Substitutions in a nanobody directed at a Paracoccus polyketide cyclase

The target is a polyketide cyclase from Paracoccus, or possibly one domain of it.

Target sequence: MSPEARLVRDFWQAMNANDWAGVAERYLAHDFTGLWPQSAEIIDGRDQFVAVNGAFPGQGGWQFEVITLLSEGEQVVSDTRVTQLDLQIVARVITFHRIRNGLIAQQTEFWPDPYPVPEWRSGLLATDPQAARF

Starting nanobody (VHH): QVQLVETGGGLVQAGGSLRLSCATSGFDISKFDLGWYRQAPGKERELVASISTSGITDYADSVKGRFTISRDNAKNTISLEMNSLKPDDTAVYYCNIGKIPGFILNNWGQGTQVTVSS

Here is the predicted structure of the unmutated complex.
Amino acid sequence: MSPEARLVRDFWQAMNANDWAGVAERYLAHDFTGLWPQSAEIIDGRDQFVAVNGAFPGQGGWQFEVITLLSEGEQVVSDTRVTQLDLQIVARVITFHRIRNGLIAQQTEFWPDPYPVPEWRSGLLATDPQAARF
Amino acid sequence: QVQLVETGGGLVQAGGSLRLSCATSGFDISKFDLGWYRQAPGKERELVASISTSGITDYADSVKGRFTISRDNAKNTISLEMNSLKPDDTAVYYCNIGKIPGFILNNWGQGTQVTVSS
């Protein structure tokens, strides 16, 4: 496992404490940028990373499980399942991390929504929620 | 353990009214947006009304002007007042926290059946 991949694995593990300020100080570059293409929002710096994560409901109950992690050079891609334990809220996040000087300098995040089978292909494919698990 | 218990459903004629209630326990509802959802047979569960932590409400177009959501954080309850009911409102109604884009809600109560006869 590359040093960059290990850094991102350790970042997600640290997120399980729900101590956003501690994570930001330990893992994020001072000039960190988070990008959310789905909403066109930008997280500008560590303080905004802390603020946006702190605004999520159910603080203290969030868990992060890395499903797949791939790295090449300064780039790491993670596929992470996110769960709020009390209410069993589940999400998935696909994150592109850029590493610089042993810190995460940028994260581009995609938070996919599940969706129903669209009408134009209704009945064409079988569904299997266990095999194609969200 | 988190519990969501819906009550107040029943059979009503078109144009009638019902008031649904949701008793919650096991979590602090004041920290969440809250919502009422419904699911008709063969359809997906859909959000029909939501109320934010600060009391801002939003409604699906199909129920706007007819339904009113409210919350009572001190009593751990969520309510839905339904007026001018239509046969298309027939569904099982569920309460939960409000929709969070990208997040799946997996903890649902039994719901309460609303049936609107023509």
């Amino acid at each position: 496992m590359s040093p960059e991949a290990r850094l991102v694995r350790d970042f997600w593990q640290a997120m399980n404490a729900n101590d956003w300020a501690g994570v930001a100080e330990r893992y994020l570059a001072h000039d960190f940028t988070g990008l959310w293409p789905q909403s066109a929002e930008i997280i500008d710096g560590r303080d905004q990373f802390v603020a946006v994560n702190g605004a999520f409901p159910g603080q203290g109950g969030w868990q992060f499980e890395v499903i797949t992690l791939l790295s090449e050079g300064e780039q790491v891609v993670s596929d992470t399942r996110v769960t709020q334990l009390d209410l069993q809220i589940v999400a998935r996040v696909i994150t592109f991390h850029r590493i610089r000087n042993g810190l995460i300098a940028q994260q581009t995040e995609f938070w996919p929504d599940p969706y129903p089978v669209p009408e134009w292909r209704s009945g064409l494919l079988a569904t299997d929620p266990q095999a194609a698990r969200f | 353990q988190v519990q969501l218990v819906e009550t107040g459903g029943g059979l009503v004629q078109a144009g009638g009214s019902l008031r649904l209630s949701c008793a919650t326990s096991g979590f602090d509802i004041s920290k969440f947006d809250l919502g009422w959802y419904r699911q008709a047979p063969g359809k997906e569960r859909e959000l029909v009304a939501s109320i934010s932590t600060s009391g801002i409400t939003d409604y699906a177009d199909s129920v706007k002007g007819r339904f009113t959501i409210s919350r009572d954080n001190a009593k751990n309850t969520i309510s839905l007042e339904m007026n001018s009911l239509k046969p298309d409102d027939t569904a099982v109604y569920y309460c939960n926290i409000g929709k969070i884009p990208g997040f799946i809600l997996n903890n649902w109560g039994q719901g309460t059946q609303v049936t609107v006869s023509s």

The site comprises target strand residues Trp62 and Gln88 to Arg92, with loop residues including Phe56, Pro57, Leu87, Trp111 to Pro114, and Phe134. Numbering is sequential along each chain and follows no antibody scheme. All structures and binding effects come from computation, not measurement. Each round modifies the incumbent, the best binder so far.

Round 1. With p.Ile100Asn in CDR3, predicted binding drops. Binder Ile100 only grazes target Pro57, yet the Asn variant cannot be placed reliably on the target. A polar amide may be a poor neighbour for the nonpolar proline ring. The starting design is kept.

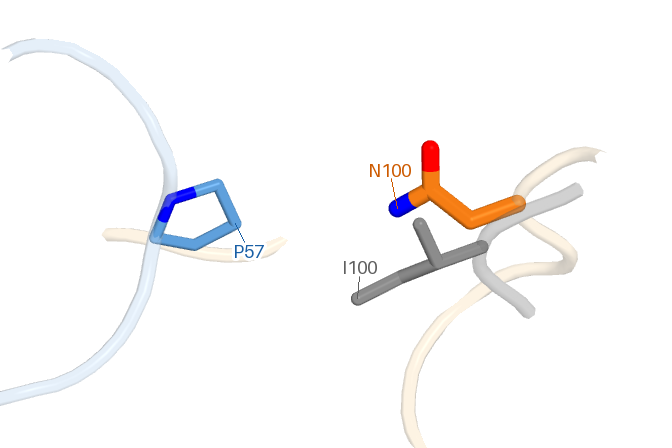
Binder p.Ile100Asn beside target Pro57, with the old side chain gray, the new one orange and the target residue blue. The close-ups each come from a single predicted structure, whose polar contacts are dashed; the text goes by what most predictions agree on, which may be fewer bonds.

Round 2. Modelling p.Leu105Phe in CDR3 suggests better binding, and the substitution is carried forward. Binder Leu105 rests against target Ile89, whereas Phe105 only brushes Gln88 and Ile89. Binder Ile97 also loses its contact with Ile89, so the contacts do not explain the gain.

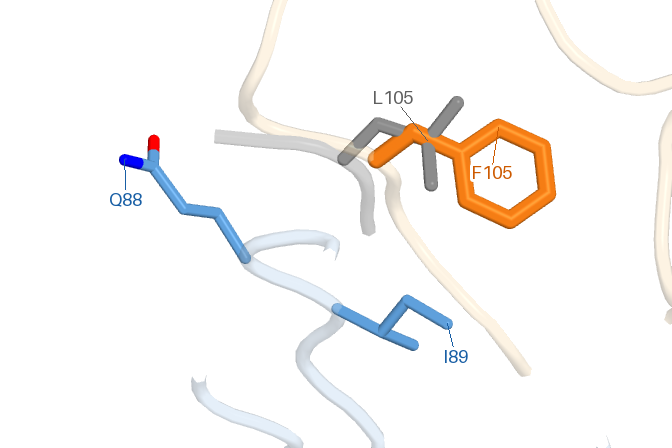
Binder p.Leu105Phe with target Gln88 and Ile89.

Round 3. The p.Phe32Leu + p.Pro101Gly variant is expected to bind far more weakly than the incumbent. Beforehand, binder Phe32 in CDR1 lies against target Pro57 and Leu87, and Pro101 in CDR3 skims target Asp113; afterwards, no dependable binding mode emerges. Exchanging rigid proline for glycine may loosen CDR3, but the two effects cannot be separated. Neither substitution is kept.

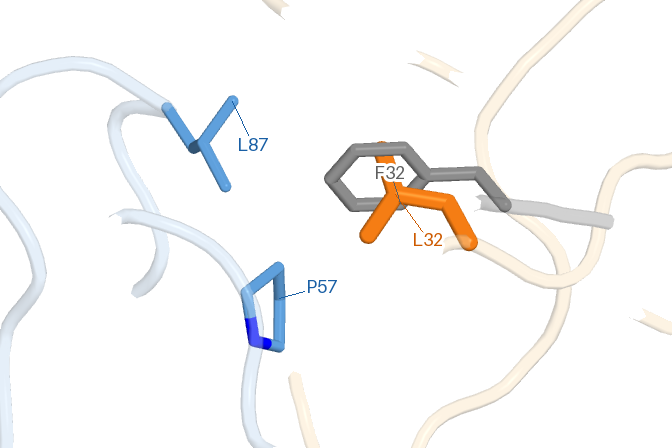
Binder p.Phe32Leu with target Pro57 and Leu87.

Round 4. Following p.Gly102Leu + p.Phe103Tyr in CDR3, computed affinity decreases sharply. In the incumbent, the Gly102 backbone hydrogen-bonds to target Asp113, and Phe103 sits among target Phe56, Trp62, Ile89, Ala91 and Trp111. The variant's placement is uncertain. Added bulk at 102, a hydroxyl in a hydrophobic pocket, or both could be responsible. The pair is discarded.

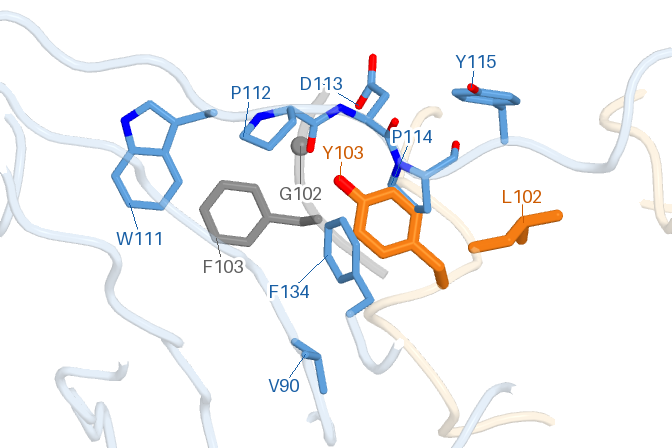
Binder p.Gly102Leu + p.Phe103Tyr, overlaid on the earlier pose, with target Val90, Trp111 to Tyr115, and Phe134.

Round 5. With p.Lys31Glu in CDR1, the nanobody is predicted to bind about as strongly as the incumbent, which stays. Lys31 has no steady partner, while Glu31 lightly touches target Pro57 and Gly58, and binder Ile97 regains target Ile89. Tolerance of a charge reversal suggests a peripheral position.

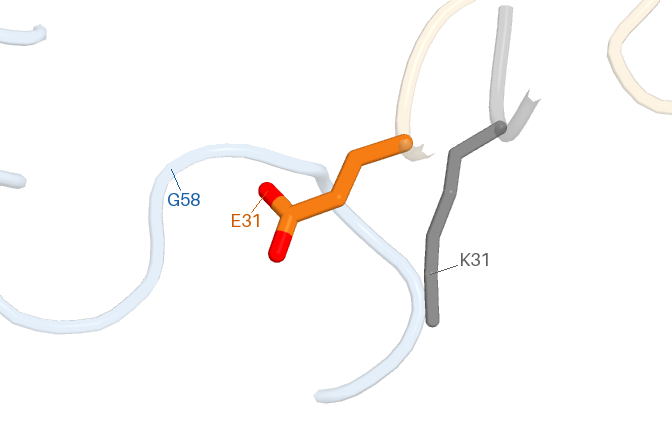
Binder p.Lys31Glu with target Gly58.

Round 6. Introducing p.Phe32Ser makes the binder a far tighter predicted partner and the new incumbent. The Phe32 ring contacts target Pro57 and Leu87, whereas Ser32 scarcely reaches Pro57. Binder Ile97 now settles against both target residues, so removing the ring may let CDR3 seat more closely. Leucine in round 3 is bulkier than serine and comes with a second substitution.

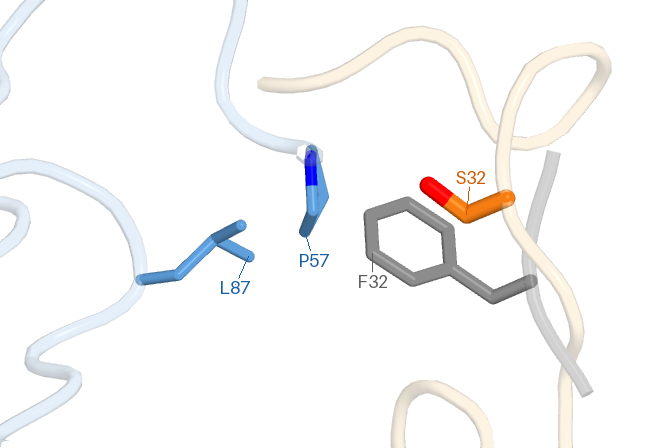
Binder p.Phe32Ser with target Pro57 and Leu87.

Round 7. Given p.Ile97Phe in CDR3, modelled binding drops steeply. Binder Ile97 engages target Pro57 and Leu87, but Phe97 retains only Leu87. The larger, flat ring probably fits this surface less well than a branched aliphatic chain. Ile97 stays.

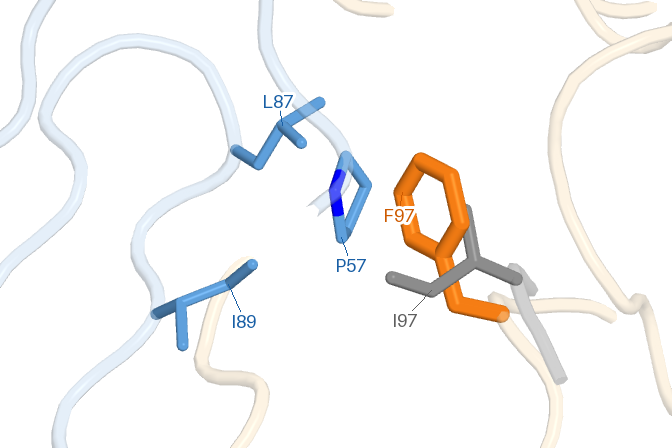
Binder p.Ile97Phe with target Pro57, Leu87 and Ile89.

Round 8. Modelling p.Phe103Met + p.Asn106Arg in CDR3 suggests better binding, and both are adopted. Binder Met103 keeps target Phe56, Trp62 and Ile89 but gives up Ala91 and Trp111. Binder Arg106 preserves the packing and backbone hydrogen bond that Asn106 makes with target Gln88, and adds contact with Val90. Flexible methionine may adapt to the pocket, and the long arginine chain may cover more of the strand, but neither can be credited alone.

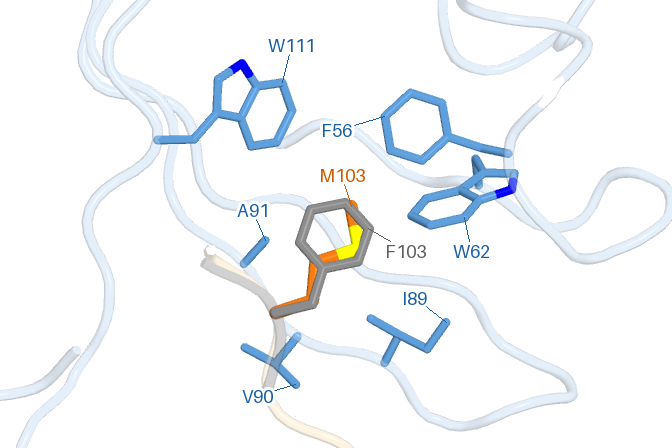
Binder p.Phe103Met with target Phe56, Trp62, Ile89, Val90, Ala91 and Trp111.

Round 9. One would expect the p.Ile97Thr variant to bind far more weakly than the incumbent. Binder Ile97 lies on target Pro57 and Leu87, whereas threonine yields no trustworthy complex and is rejected. Threonine is also branched, but shorter and polar; together with round 7, this suggests that both size and hydrophobicity matter.

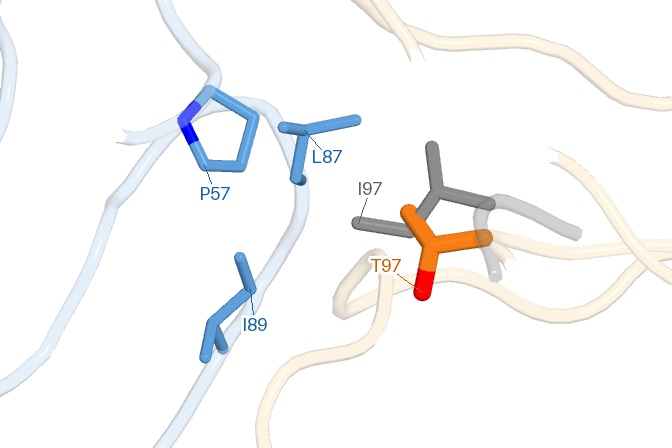
Binder p.Ile97Thr, overlaid on the earlier pose, with target Pro57, Leu87 and Ile89.

Round 10. Following p.Gly102Glu, predicted affinity decreases greatly, and glycine is retained. The incumbent's backbone bonds here to target Asp113, but the variant has no well-defined placement. Glutamate may crowd this close approach, with repulsion between the carboxylates as a possible added cost.

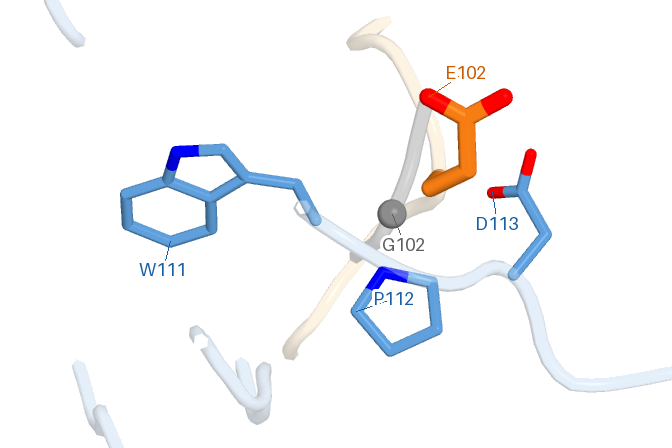
Binder p.Gly102Glu, overlaid on the earlier pose, with target Trp111, Pro112 and Asp113.

Round 11. With p.Ile100Val, the nanobody is computed to bind more weakly than the incumbent, which stands. Binder Ile100 by now rests against target Pro57, and so does Val100. The unchanged partner leaves the loss unexplained, although valine, one carbon smaller, may bury less nonpolar surface.

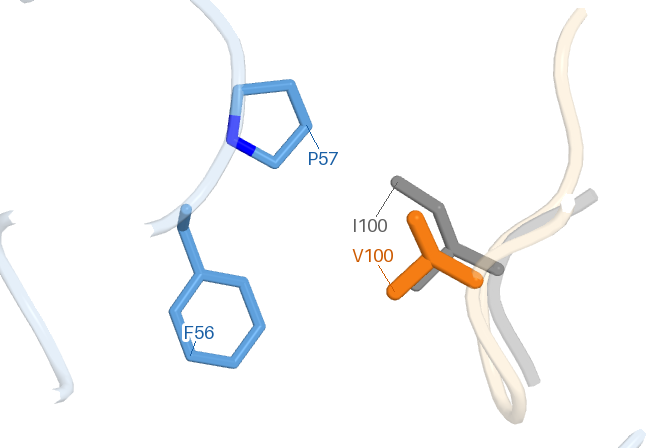
Binder p.Ile100Val with target Phe56 and Pro57.

Round 12. Introducing p.Gly102Arg gives a far looser predicted partner, which is set aside. The backbone hydrogen bond to target Asp113 gives way to a glancing contact, and the binder shifts. Its Met103 gains target Trp36 and Trp111, while in its framework Val2 trades target Asp86 and Leu87 for Gln88, and Glu44 loses target Pro116. Losses with either charge at 102 point to bulk or backbone geometry.

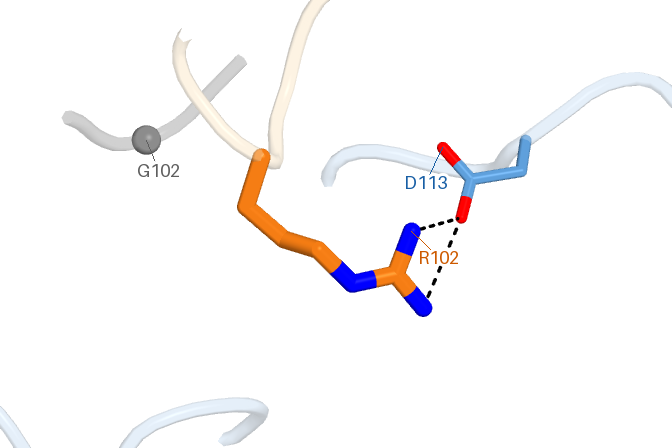
Binder p.Gly102Arg with target Asp113, the previous binder overlaid on the new pose.

Round 13. Given p.Lys31Arg, predicted binding stays about level, and the incumbent remains. Binder Lys31 at this stage grazes target Gln59, and Arg31 touches target Gly54 just as lightly, again suggesting that this position contributes little.

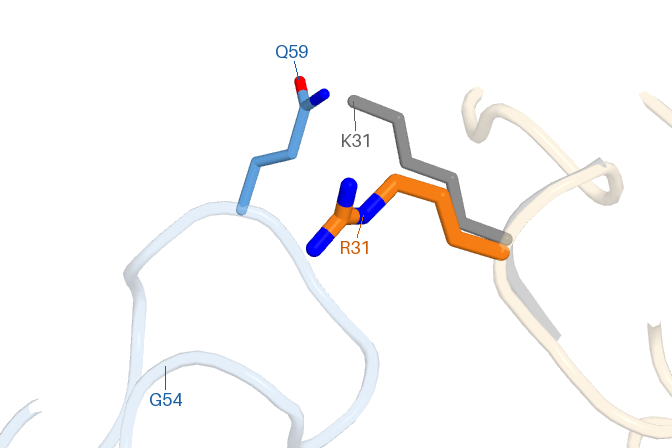
Binder p.Lys31Arg with target Gly54 and Gln59.

Round 14. Modelling p.Ile104Met in CDR3 suggests much poorer binding, so isoleucine stays. Met104 keeps the backbone hydrogen bond with target Val90 and the contact with Pro114, but loses Phe134. Binder Val2 also loses target Asp86. Isoleucine's branched shape probably fills this space better and supports the extended backbone that pairs with the target strand.

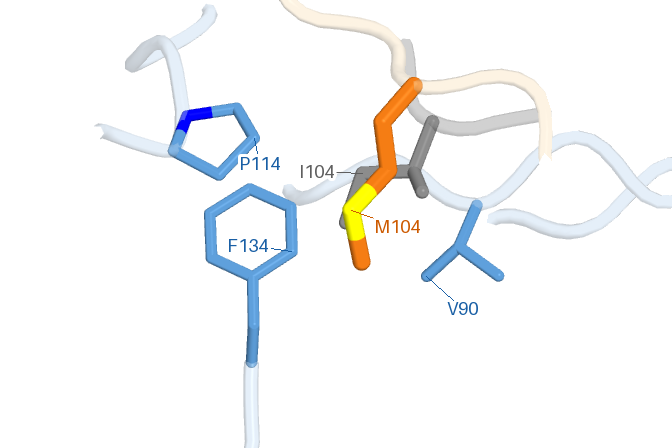
Binder p.Ile104Met with target Val90, Pro114 and Phe134.

Round 15. The p.Gly102Ser variant is expected to bind far more weakly than the incumbent and is not adopted. Binder Gly102 hydrogen-bonds to target Asp113, whereas serine gives no reliable arrangement. That even a small, neutral side chain is costly suggests a lack of room, or a backbone conformation that favors glycine.

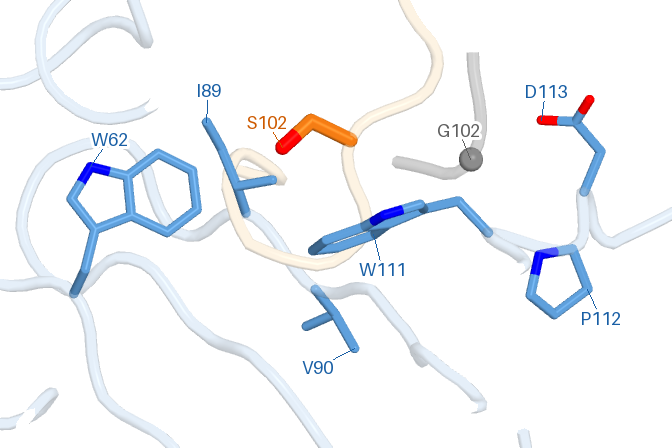
Binder p.Gly102Ser, overlaid on the earlier pose, with target Trp62, Ile89, Val90 and Trp111 to Asp113.

The best design overall carries p.Phe32Ser + p.Phe103Met + p.Leu105Phe + p.Asn106Arg. It is predicted to bind far better than the starting nanobody, with moderate confidence in the modelled interface.

Final nanobody: QVQLVETGGGLVQAGGSLRLSCATSGFDISKSDLGWYRQAPGKERELVASISTSGITDYADSVKGRFTISRDNAKNTISLEMNSLKPDDTAVYYCNIGKIPGMIFRNWGQGTQVTVSS

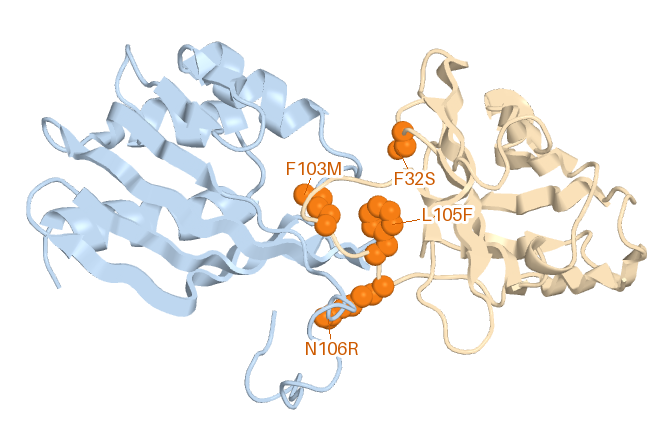
The final complex, with the target pale blue, the binder pale orange and side chains that differ from the start as orange spheres.

The predictions favor a largely hydrophobic interface carried by CDR3, with binder residues 104 and 106 pairing backbone to backbone with target Val90 and Gln88. They favor isoleucine at binder positions 97 (on target Pro57 and Leu87), 100 (on Pro57) and 104 (on Pro114 and Phe134), glycine at 102 beside target Asp113, and phenylalanine at 105, which finally rests on target Ile89. Binder Met103, in the hydrophobic pocket, and Arg106 are favored as a pair. In CDR1, small serine is preferred to phenylalanine at 32, while 31 tolerates either charge. The predictions argue against any side chain at 102, smaller or polar residues at 97 and 100, an aromatic ring at 97, and unbranched methionine at 104.